The target was a thioredoxin from Alteribacter, a member of a family of small proteins known for thiol-disulfide exchange. The binder, a nanobody of 116 residues, addressed a site where helices meet a strand and its neighbouring loops, and where hydrophobic side chains lie among charged ones.

Target sequence: MIECSNEENLIKGIEQNKAIVYFYTPMCGTCALANRFLEMTEPLVEENITIYKSNIAFFPTISRAFKVESVPCAVFIEDGKPVEKMYAFQSVTNVYEQIRLFSNRRDTS

Starting nanobody sequence: EVQLQASGGGLVQAGGSLRLSCAASRSSPPPVVMGWYRQAPGKQRELVASINLLGSANYPDSVKGRFAISRDNAENTVYLQMNSLKPEDTAVYYCNTPALPRAGFWGQGTQVTVSS

Predicted complex (target, then binder):
Amino acid sequence: MIECSNEENLIKGIEQNKAIVYFYTPMCGTCALANRFLEMTEPLVEENITIYKSNIAFFPTISRAFKVESVPCAVFIEDGKPVEKMYAFQSVTNVYEQIRLFSNRRDTS
Amino acid sequence: EVQLQASGGGLVQAGGSLRLSCAASRSSPPPVVMGWYRQAPGKQRELVASINLLGSANYPDSVKGRFAISRDNAENTVYLQMNSLKPEDTAVYYCNTPALPRAGFWGQGTQVTVSS
Repeated sequence: MIECSNEENLIKGIEQNKAIVYFYTPMCGTCALANRFLEMTEPLVEENITIYKSNIAFFPTISRAFKVESVPCAVFIEDGKPVEKMYAFQSVTNVYEQIRLFSNRRDTS
Repeated sequence: EVQLQASGGGLVQAGGSLRLSCAASRSSPPPVVMGWYRQAPGKQRELVASINLLGSANYPDSVKGRFAISRDNAENTVYLQMNSLKPEDTAVYYCNTPALPRAGFWGQGTQVTVSS
């Protein structure tokens, strides 16, 4: 995962790429679990998908625009648009399945 | 797909000003980048302003210093303030996201006519 500490750099990373933005806060037990699940699944993810790790305190504009209501939250980005959000990570298996569904998504339009 | 509605065009004298607006559904997440484009008769469509989610704007030299793009992320609306208008700015103006093979969609255009 790529730690992102700057809103401008995050925007450049997601403007035209298929990406996942993981929002967290420090000292958050459920965020620590979500981080662990993402770390375990990342080696299995397609190379064209970048996972960004973002402390939400440094991303007030982006998190507000994406309507992120709580952390942990994974925002799935395709073609510069948030297409889905995940709050309930649940398990490494569920995280992998959600990423796999996103990875295999096809634009049929 | 986000349905885009461009408005605010009209007839204006050279040196005058117009403010265009483009709204999408408030229920849709705002795109990371939005742009204004224009197309004059017999010419290709060209980008005249872009703005990202943080408010960073880019302009071609032909309009730099005269046009100002802005956005309201809560209202999912983008604006183009056009000042010091010239007859060369006469065109149909469109708002859209940057074109990608399967993501681009052109919204309604609005006519801007600048008389000498």

Residues are numbered sequentially along each chain, not by an antibody scheme. All structures and effects on binding were computed rather than measured.

In the starting model, binder Val32 in CDR1 lay against target Ile11, Ile14, Glu15 and Gly80, sharing a backbone hydrogen bond with the last. The binder's CDR2 residues Asn52, Leu53 and Leu54 also gathered around target Ile11, while binder Arg26 made a backbone hydrogen bond to target Lys67. Each step was compared with the reference, the best design up to that point.

## Step 1: p.Ala99Leu

The CDR3 mutation p.Ala99Leu left predicted affinity essentially unchanged. Alanine had no stable contact, and leucine only grazed target Gln16. A salt bridge appeared between binder Arg102 and target Asp79 without evident benefit, and the starting design remained the reference.

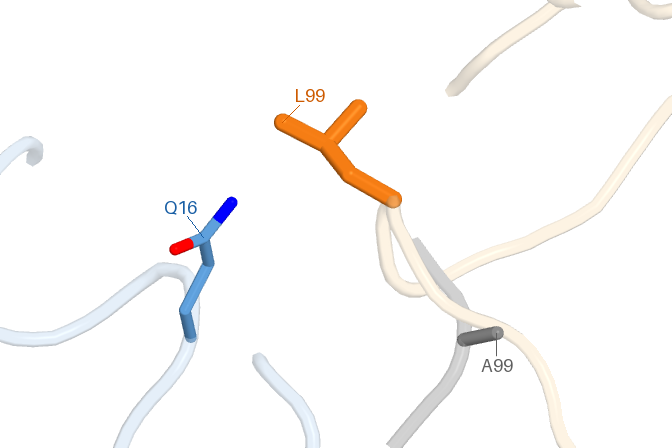
The p.Ala99Leu site near target Gln16, with the old binder laid onto the new pose, the old side chain gray, the new one orange and target residues blue. Dashes in these pictures mark polar contacts in a single prediction; a bond that most other predictions lack is treated as absent in the text.

## Step 2: p.Leu54Gln

With p.Leu54Gln in CDR2, predicted affinity fell sharply. Leucine had rested against target Glu7, Glu8, Ile11 and Thr61, whereas the variant could not be placed reliably. A polar amide was probably a poor cover for the isoleucine and the hydrocarbon portions of its neighbours. Leucine was retained.

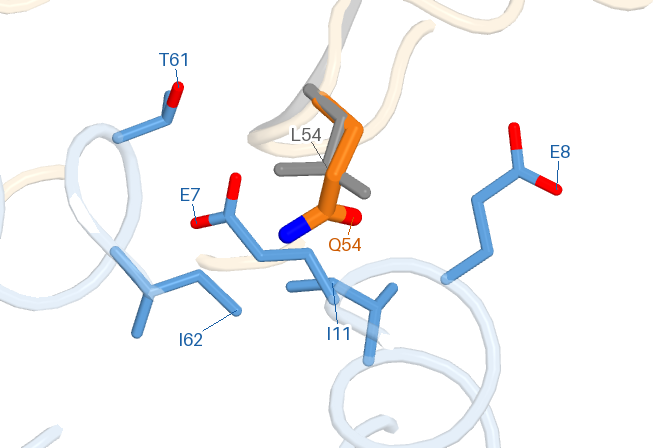
The p.Leu54Gln variant laid onto the earlier pose, beside target Glu7, Glu8, Ile11 and Thr61.

## Step 3: p.Asn52Glu

The CDR2 mutation p.Asn52Glu was predicted to be severely damaging and was discarded. Asparagine had contacted target Ile11, but no dependable binding arrangement emerged with glutamate. One plausible cause was the introduction of a longer, negatively charged side chain near target Glu8 and Glu15.

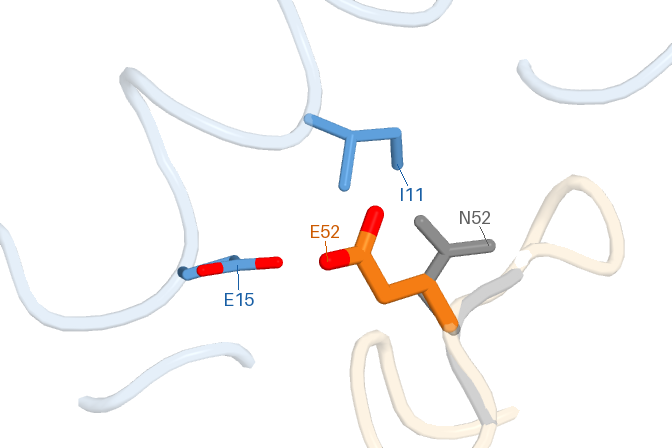
The p.Asn52Glu variant laid onto the earlier pose, with target Ile11 and Glu15.

## Step 4: p.Pro30Gln

After p.Pro30Gln in CDR1, predicted affinity rose. Glutamine kept proline's contact with target Ala65 and added a hydrogen bond between the two backbones. Proline lacks an amide hydrogen and restricts the main chain, so the benefit may have come more from removing it than from adding glutamine's side chain.

Binder Pro29 also gained contacts with target Phe66 and Lys67, while binder Leu53 lost those with target Ile11 and Phe66. This variant became the reference.

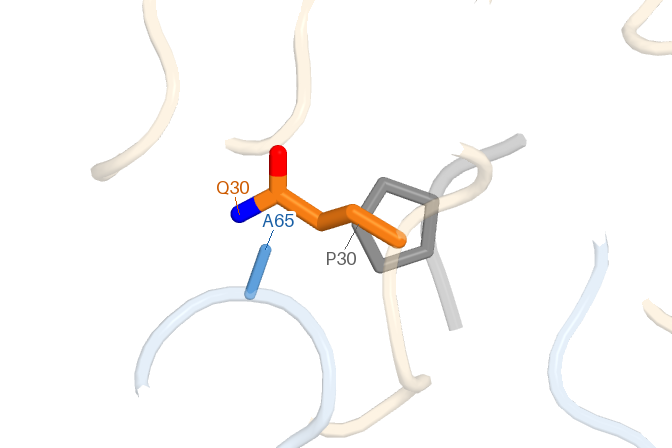
The p.Pro30Gln site beside target Ala65.

## Step 5: p.Pro29Ala, p.Val32Ile and p.Leu53Phe

Combining p.Pro29Ala and p.Val32Ile in CDR1 with p.Leu53Phe in CDR2 caused a large fall in predicted affinity. In the reference, binder Pro29 had met target Phe66, Lys67 and Pro82, binder Val32 had sat among residues including target Ile11, Ile14 and Phe66, and binder Leu53 had covered target Ile62 and Ala65.

The variant's placement was uncertain. Altering three packed side chains may have spoiled the fit, but this step could not separate their effects. None was kept.

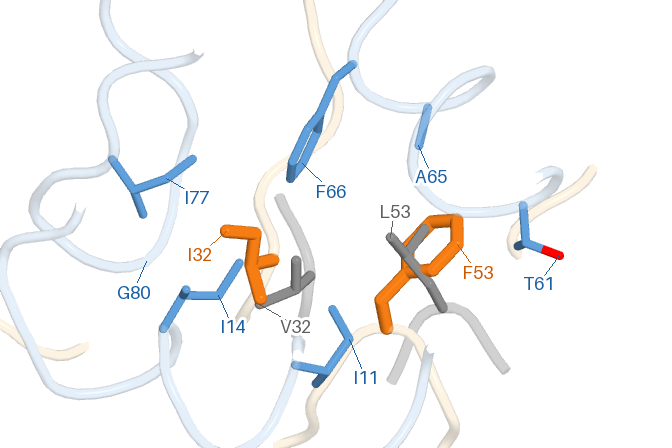
The p.Val32Ile and p.Leu53Phe sites among target Ile11, Ile14, Ala65, Phe66 and Gly80.

## Step 6: p.Leu100Gln

In CDR3, p.Leu100Gln was predicted to be tolerated, with no gain, and the reference stood. Both side chains merely brushed target Asp79, suggesting that little depended on a hydrophobic residue here. Binder Arg102 approached the similarly charged target Lys81 without an apparent net cost.

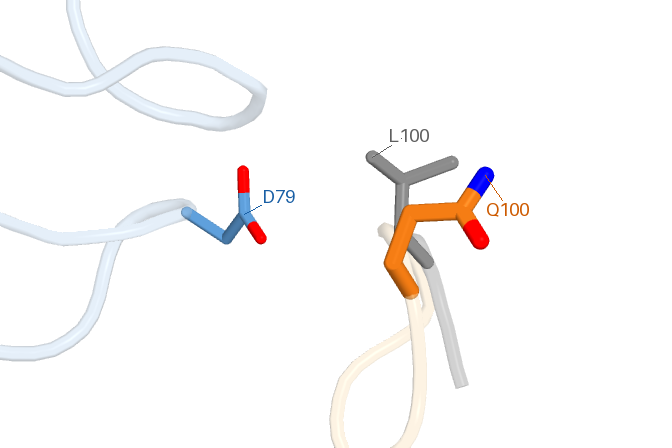
The p.Leu100Gln site next to target Asp79.

## Step 7: p.Pro31Ser

The CDR1 mutation p.Pro31Ser made no appreciable difference to predicted affinity. Proline had lightly touched target Gly80, Lys81 and Pro82, and serine settled more closely against that lysine. The closer contact was evidently insufficient, and the variant was not adopted.

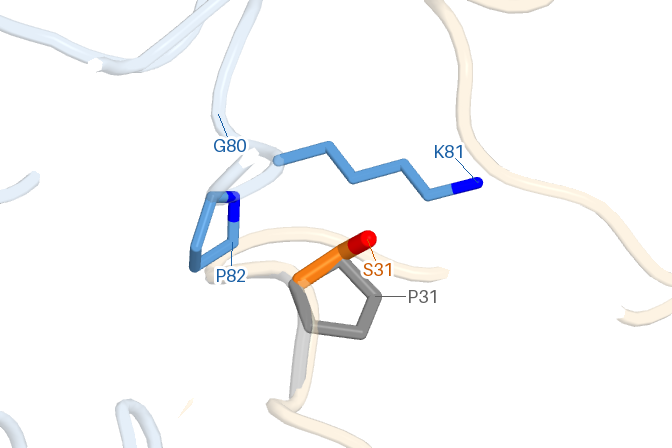
The p.Pro31Ser site with target Gly80, Lys81 and Pro82.

## Step 8: p.Phe105Tyr

With p.Phe105Tyr in CDR3, predicted affinity held level. Phenylalanine had no persistent partner, and tyrosine only just reached target Thr108. The added hydroxyl was probably too peripheral to matter, and the reference was unchanged.

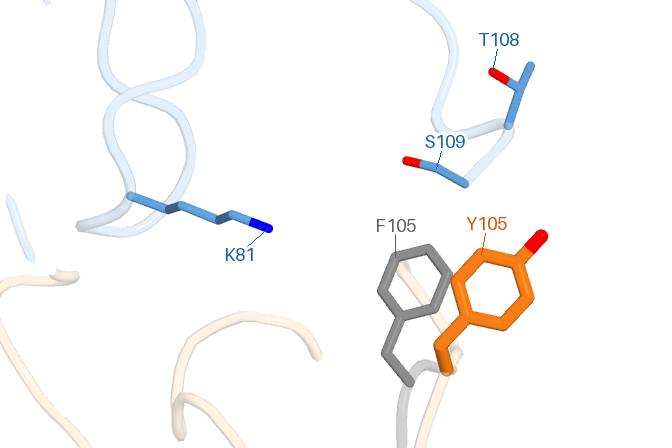
The p.Phe105Tyr site with target Lys81, Thr108 and Ser109.

## Step 9: p.Ser28Gly, p.Pro31Ser and p.Pro101Ser

When p.Ser28Gly and p.Pro31Ser in CDR1 were joined by p.Pro101Ser in CDR3, predicted affinity rose greatly. Contacts at the mutated positions did not explain this. Binder Gly28 skimmed target Ala65 and Lys67 as serine had, position 31 remained in light contact around target Gly80, and position 101 stayed unengaged.

Binder Pro29, however, lost its contact with target Lys67 and gained a backbone hydrogen bond to target Lys81. Adding glycine and removing prolines may have let the loops settle more favourably. No single mutation could be credited, although p.Pro31Ser alone had been neutral. All three entered the new reference, alongside p.Pro30Gln.

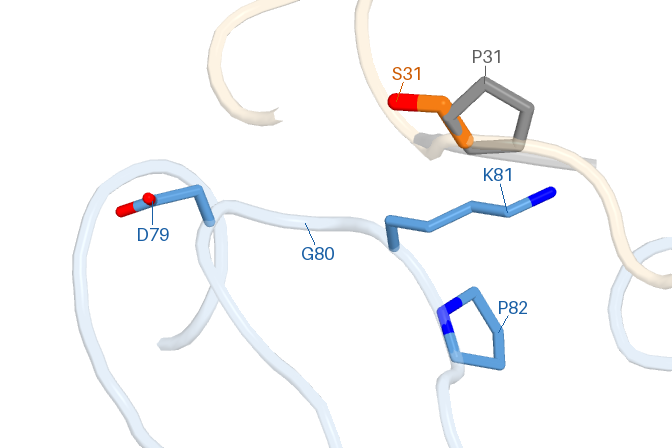
The p.Pro31Ser site with target Asp79, Gly80, Lys81 and Pro82.

## Step 10: p.Leu53Ile, p.Leu54Phe and p.Pro98Gly

Together, p.Leu53Ile and p.Leu54Phe in CDR2 and p.Pro98Gly in CDR3 were predicted to be highly damaging. Binder Ile53 kept target Ile62 but exchanged Ala65 for Ile11 and Thr61. Binder Phe54 retained leucine's partners, and binder Gly98 lost a faint contact with target Glu15.

In CDR1, Pro29 lost its hydrogen bond to target Lys81, and Gln30 and Val32 lost packing against target Ala65 and Glu15, respectively. New interactions of binder Ser31 with target Gly80 and Lys81 apparently did not compensate. The responsible mutation could not be identified, and the set was dropped.

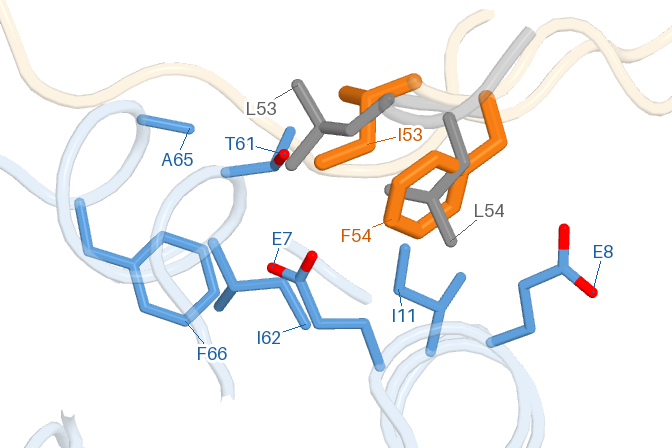
The p.Leu53Ile and p.Leu54Phe sites facing target Glu7, Glu8, Ile11, Thr61, Ile62 and Ala65.

## Step 11: p.Asn52Val

The CDR2 mutation p.Asn52Val brought a steep fall in predicted affinity. In the current reference, asparagine both touched target Ile11 and hydrogen-bonded to target Glu8. Valine preserved only the packing, since its side chain cannot donate a hydrogen bond. That loss probably contributed, and asparagine stayed.

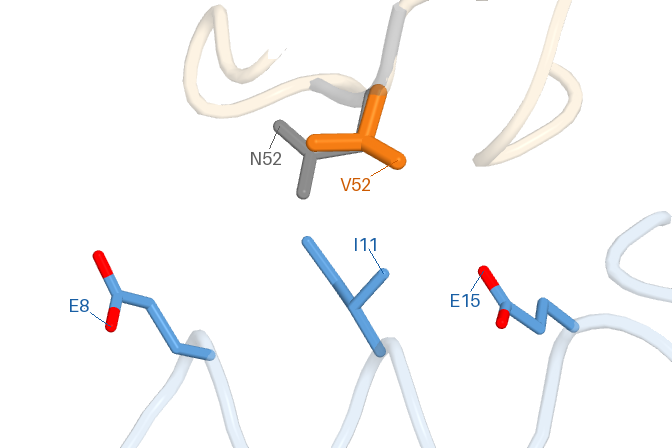
The p.Asn52Val site with target Glu8, Ile11 and Glu15.

## Step 12: p.Val32Ile

On its own, p.Val32Ile in CDR1 was predicted to be strongly damaging. Isoleucine kept all of valine's partners, including the backbone bond with target Gly80. Elsewhere, however, the hydrogen bonds from binder Pro29 to target Lys81 and from binder Asn52 to target Glu8 disappeared. Binder Leu53 shifted from target Ile62 towards Ile11 and Phe66, and binder Ala99 met target Asp79.

One extra carbon in a snug position may thus have displaced the surrounding interface. The mutation was rejected.

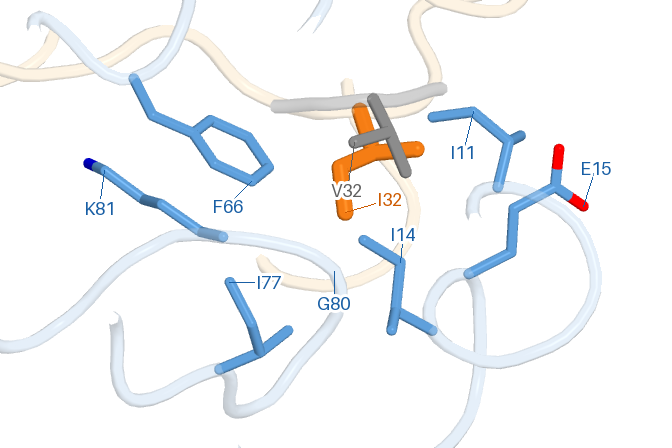
The p.Val32Ile site among target Ile11, Ile14, Glu15, Phe66 and Gly80.

## Step 13: p.Asn52His

With p.Asn52His in CDR2, predicted affinity fell far below that of the reference, which was retained. Histidine still contacted target Ile11 but lacked the hydrogen bond to target Glu8. Because histidine can donate such bonds, the result suggested that asparagine's size and geometry mattered as well as its polarity.

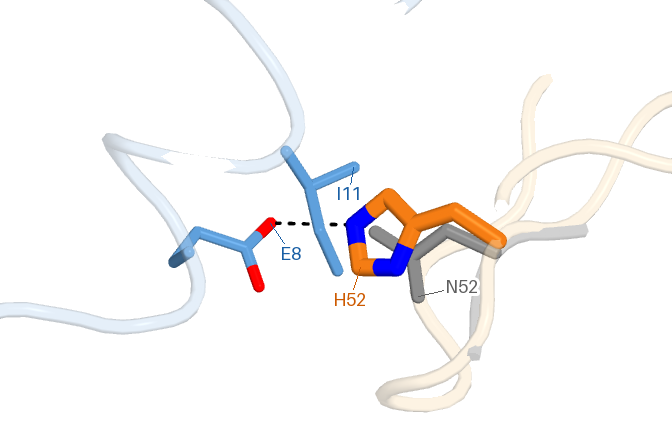
The p.Asn52His site beside target Glu8 and Ile11.

## Step 14: p.Leu53Phe

The single CDR2 mutation p.Leu53Phe was predicted to be very damaging and was not carried forward. The ring added target Ile11, Thr61 and Phe66 to leucine's partners, Ile62 and Ala65. Meanwhile, binder Pro29 lost its interactions with target Phe66 and Lys81, and binder Gln30 lost its backbone bond with target Ala65. The bulkier residue seemed to gain its contacts at the expense of CDR1.

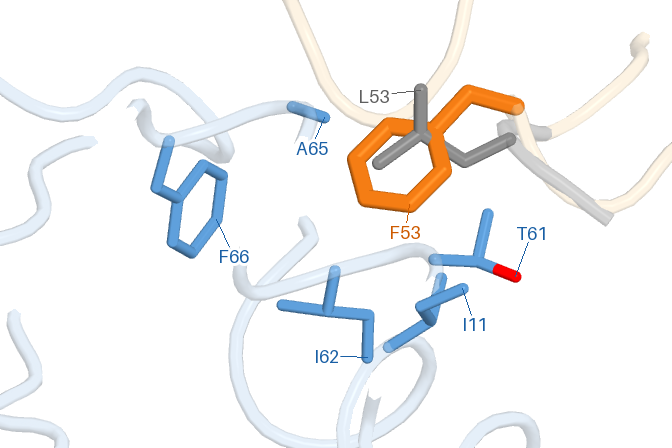
The p.Leu53Phe site with target Ile11, Thr61, Ile62, Ala65 and Phe66.

## Step 15: p.Gly28Leu, p.Gln30Glu and p.Ser31Gly

The CDR1 combination p.Gly28Leu, p.Gln30Glu and p.Ser31Gly lowered predicted affinity drastically. Binder Leu28 lost glycine's light contacts, and Gly31 only brushed target Gly80. Binder Glu30 gave up both bonding and packing with target Ala65, merely grazing target Lys81. The unchanged binder Pro29 also lost its hold on target Phe66, Lys81 and Pro82.

This part of the loop appeared to have disengaged, although no one mutation could be blamed. The reference stood.

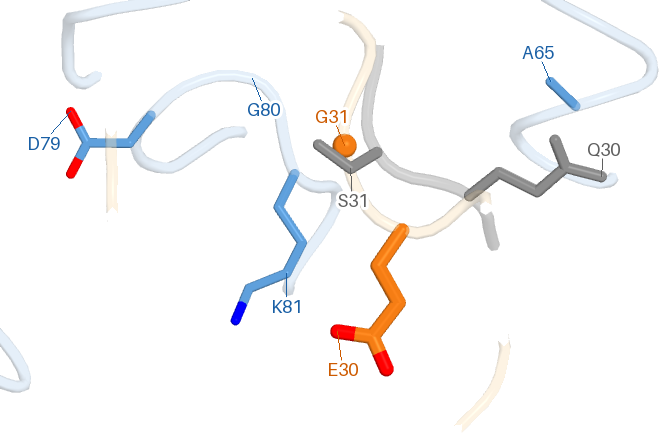
The p.Gln30Glu and p.Ser31Gly sites with target Ala65, Asp79, Gly80 and Lys81.

## Step 16: p.Ala99Leu

Introduced into the current reference, p.Ala99Leu in CDR3 was predicted to be advantageous and was adopted. Alanine had scarcely reached target Glu78, Asp79 and Lys81, whereas leucine packed against all three, probably using the hydrocarbon portions of these charged residues.

The same mutation had been neutral in step 1. The intervening changes had apparently brought position 99 within reach of a useful surface, illustrating how a mutation's effect can depend on its background.

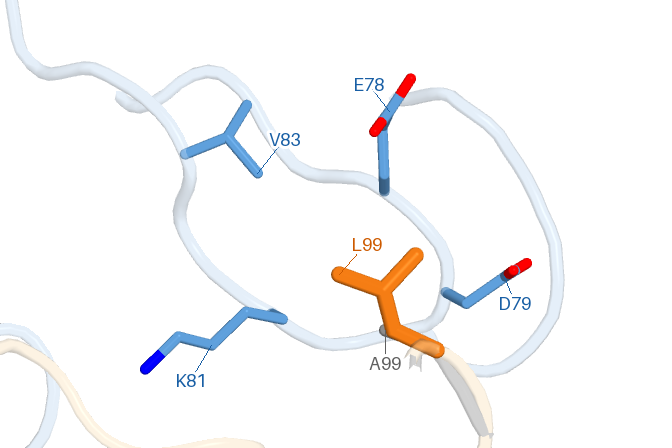
The p.Ala99Leu site with target Glu78, Asp79, Lys81 and Val83.

## The resulting design

The best design was that of step 16, which carried p.Ser28Gly, p.Pro30Gln, p.Pro31Ser, p.Ala99Leu and p.Pro101Ser. Its predicted affinity was far above that of the starting nanobody, and its interface was modelled with confidence.

Final nanobody sequence: EVQLQASGGGLVQAGGSLRLSCAASRSGPQSVVMGWYRQAPGKQRELVASINLLGSANYPDSVKGRFAISRDNAENTVYLQMNSLKPEDTAVYYCNTPLLSRAGFWGQGTQVTVSS

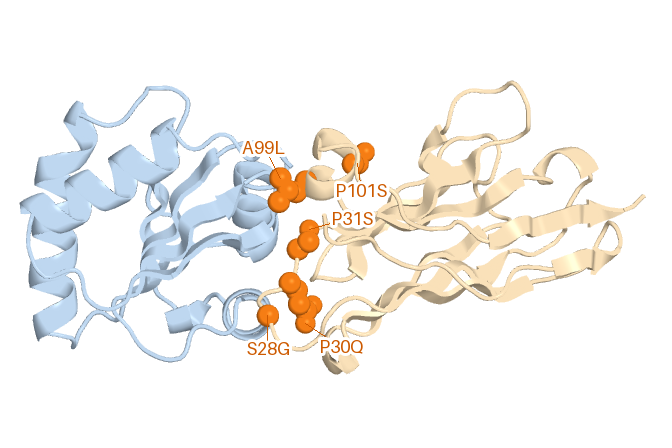
The whole final complex, with the target pale blue, the binder pale orange and side chains that differ from the start as orange spheres.

Against this target, the predictions favoured a closely fitted aliphatic centre: binder Val32 against target Ile11, Ile14 and Phe66, binder Leu53 against target Ile62 and Ala65, and binder Leu54 against target Ile11 and its neighbours. Beside these, they favoured the small amide of binder Asn52 for bonding to target Glu8 and, once the loops had been altered, leucine at binder position 99 against target Glu78, Asp79 and Lys81.

They also favoured a CDR1 in which Arg26, Pro29, Gln30 and Val32 made backbone hydrogen bonds to target Lys67, Lys81, Ala65 and Gly80, respectively, with binder Gly28, Ser31 and Ser101 beneficial as a set. The mutations tried at binder positions 100 and 105 mattered little. The changes to avoid in the binder, by these predictions, were extra bulk at 32 or 53, a polar replacement such as glutamine at 54, substitution of Asn52, and combinations that drew CDR1 away from its hydrogen-bonding partners.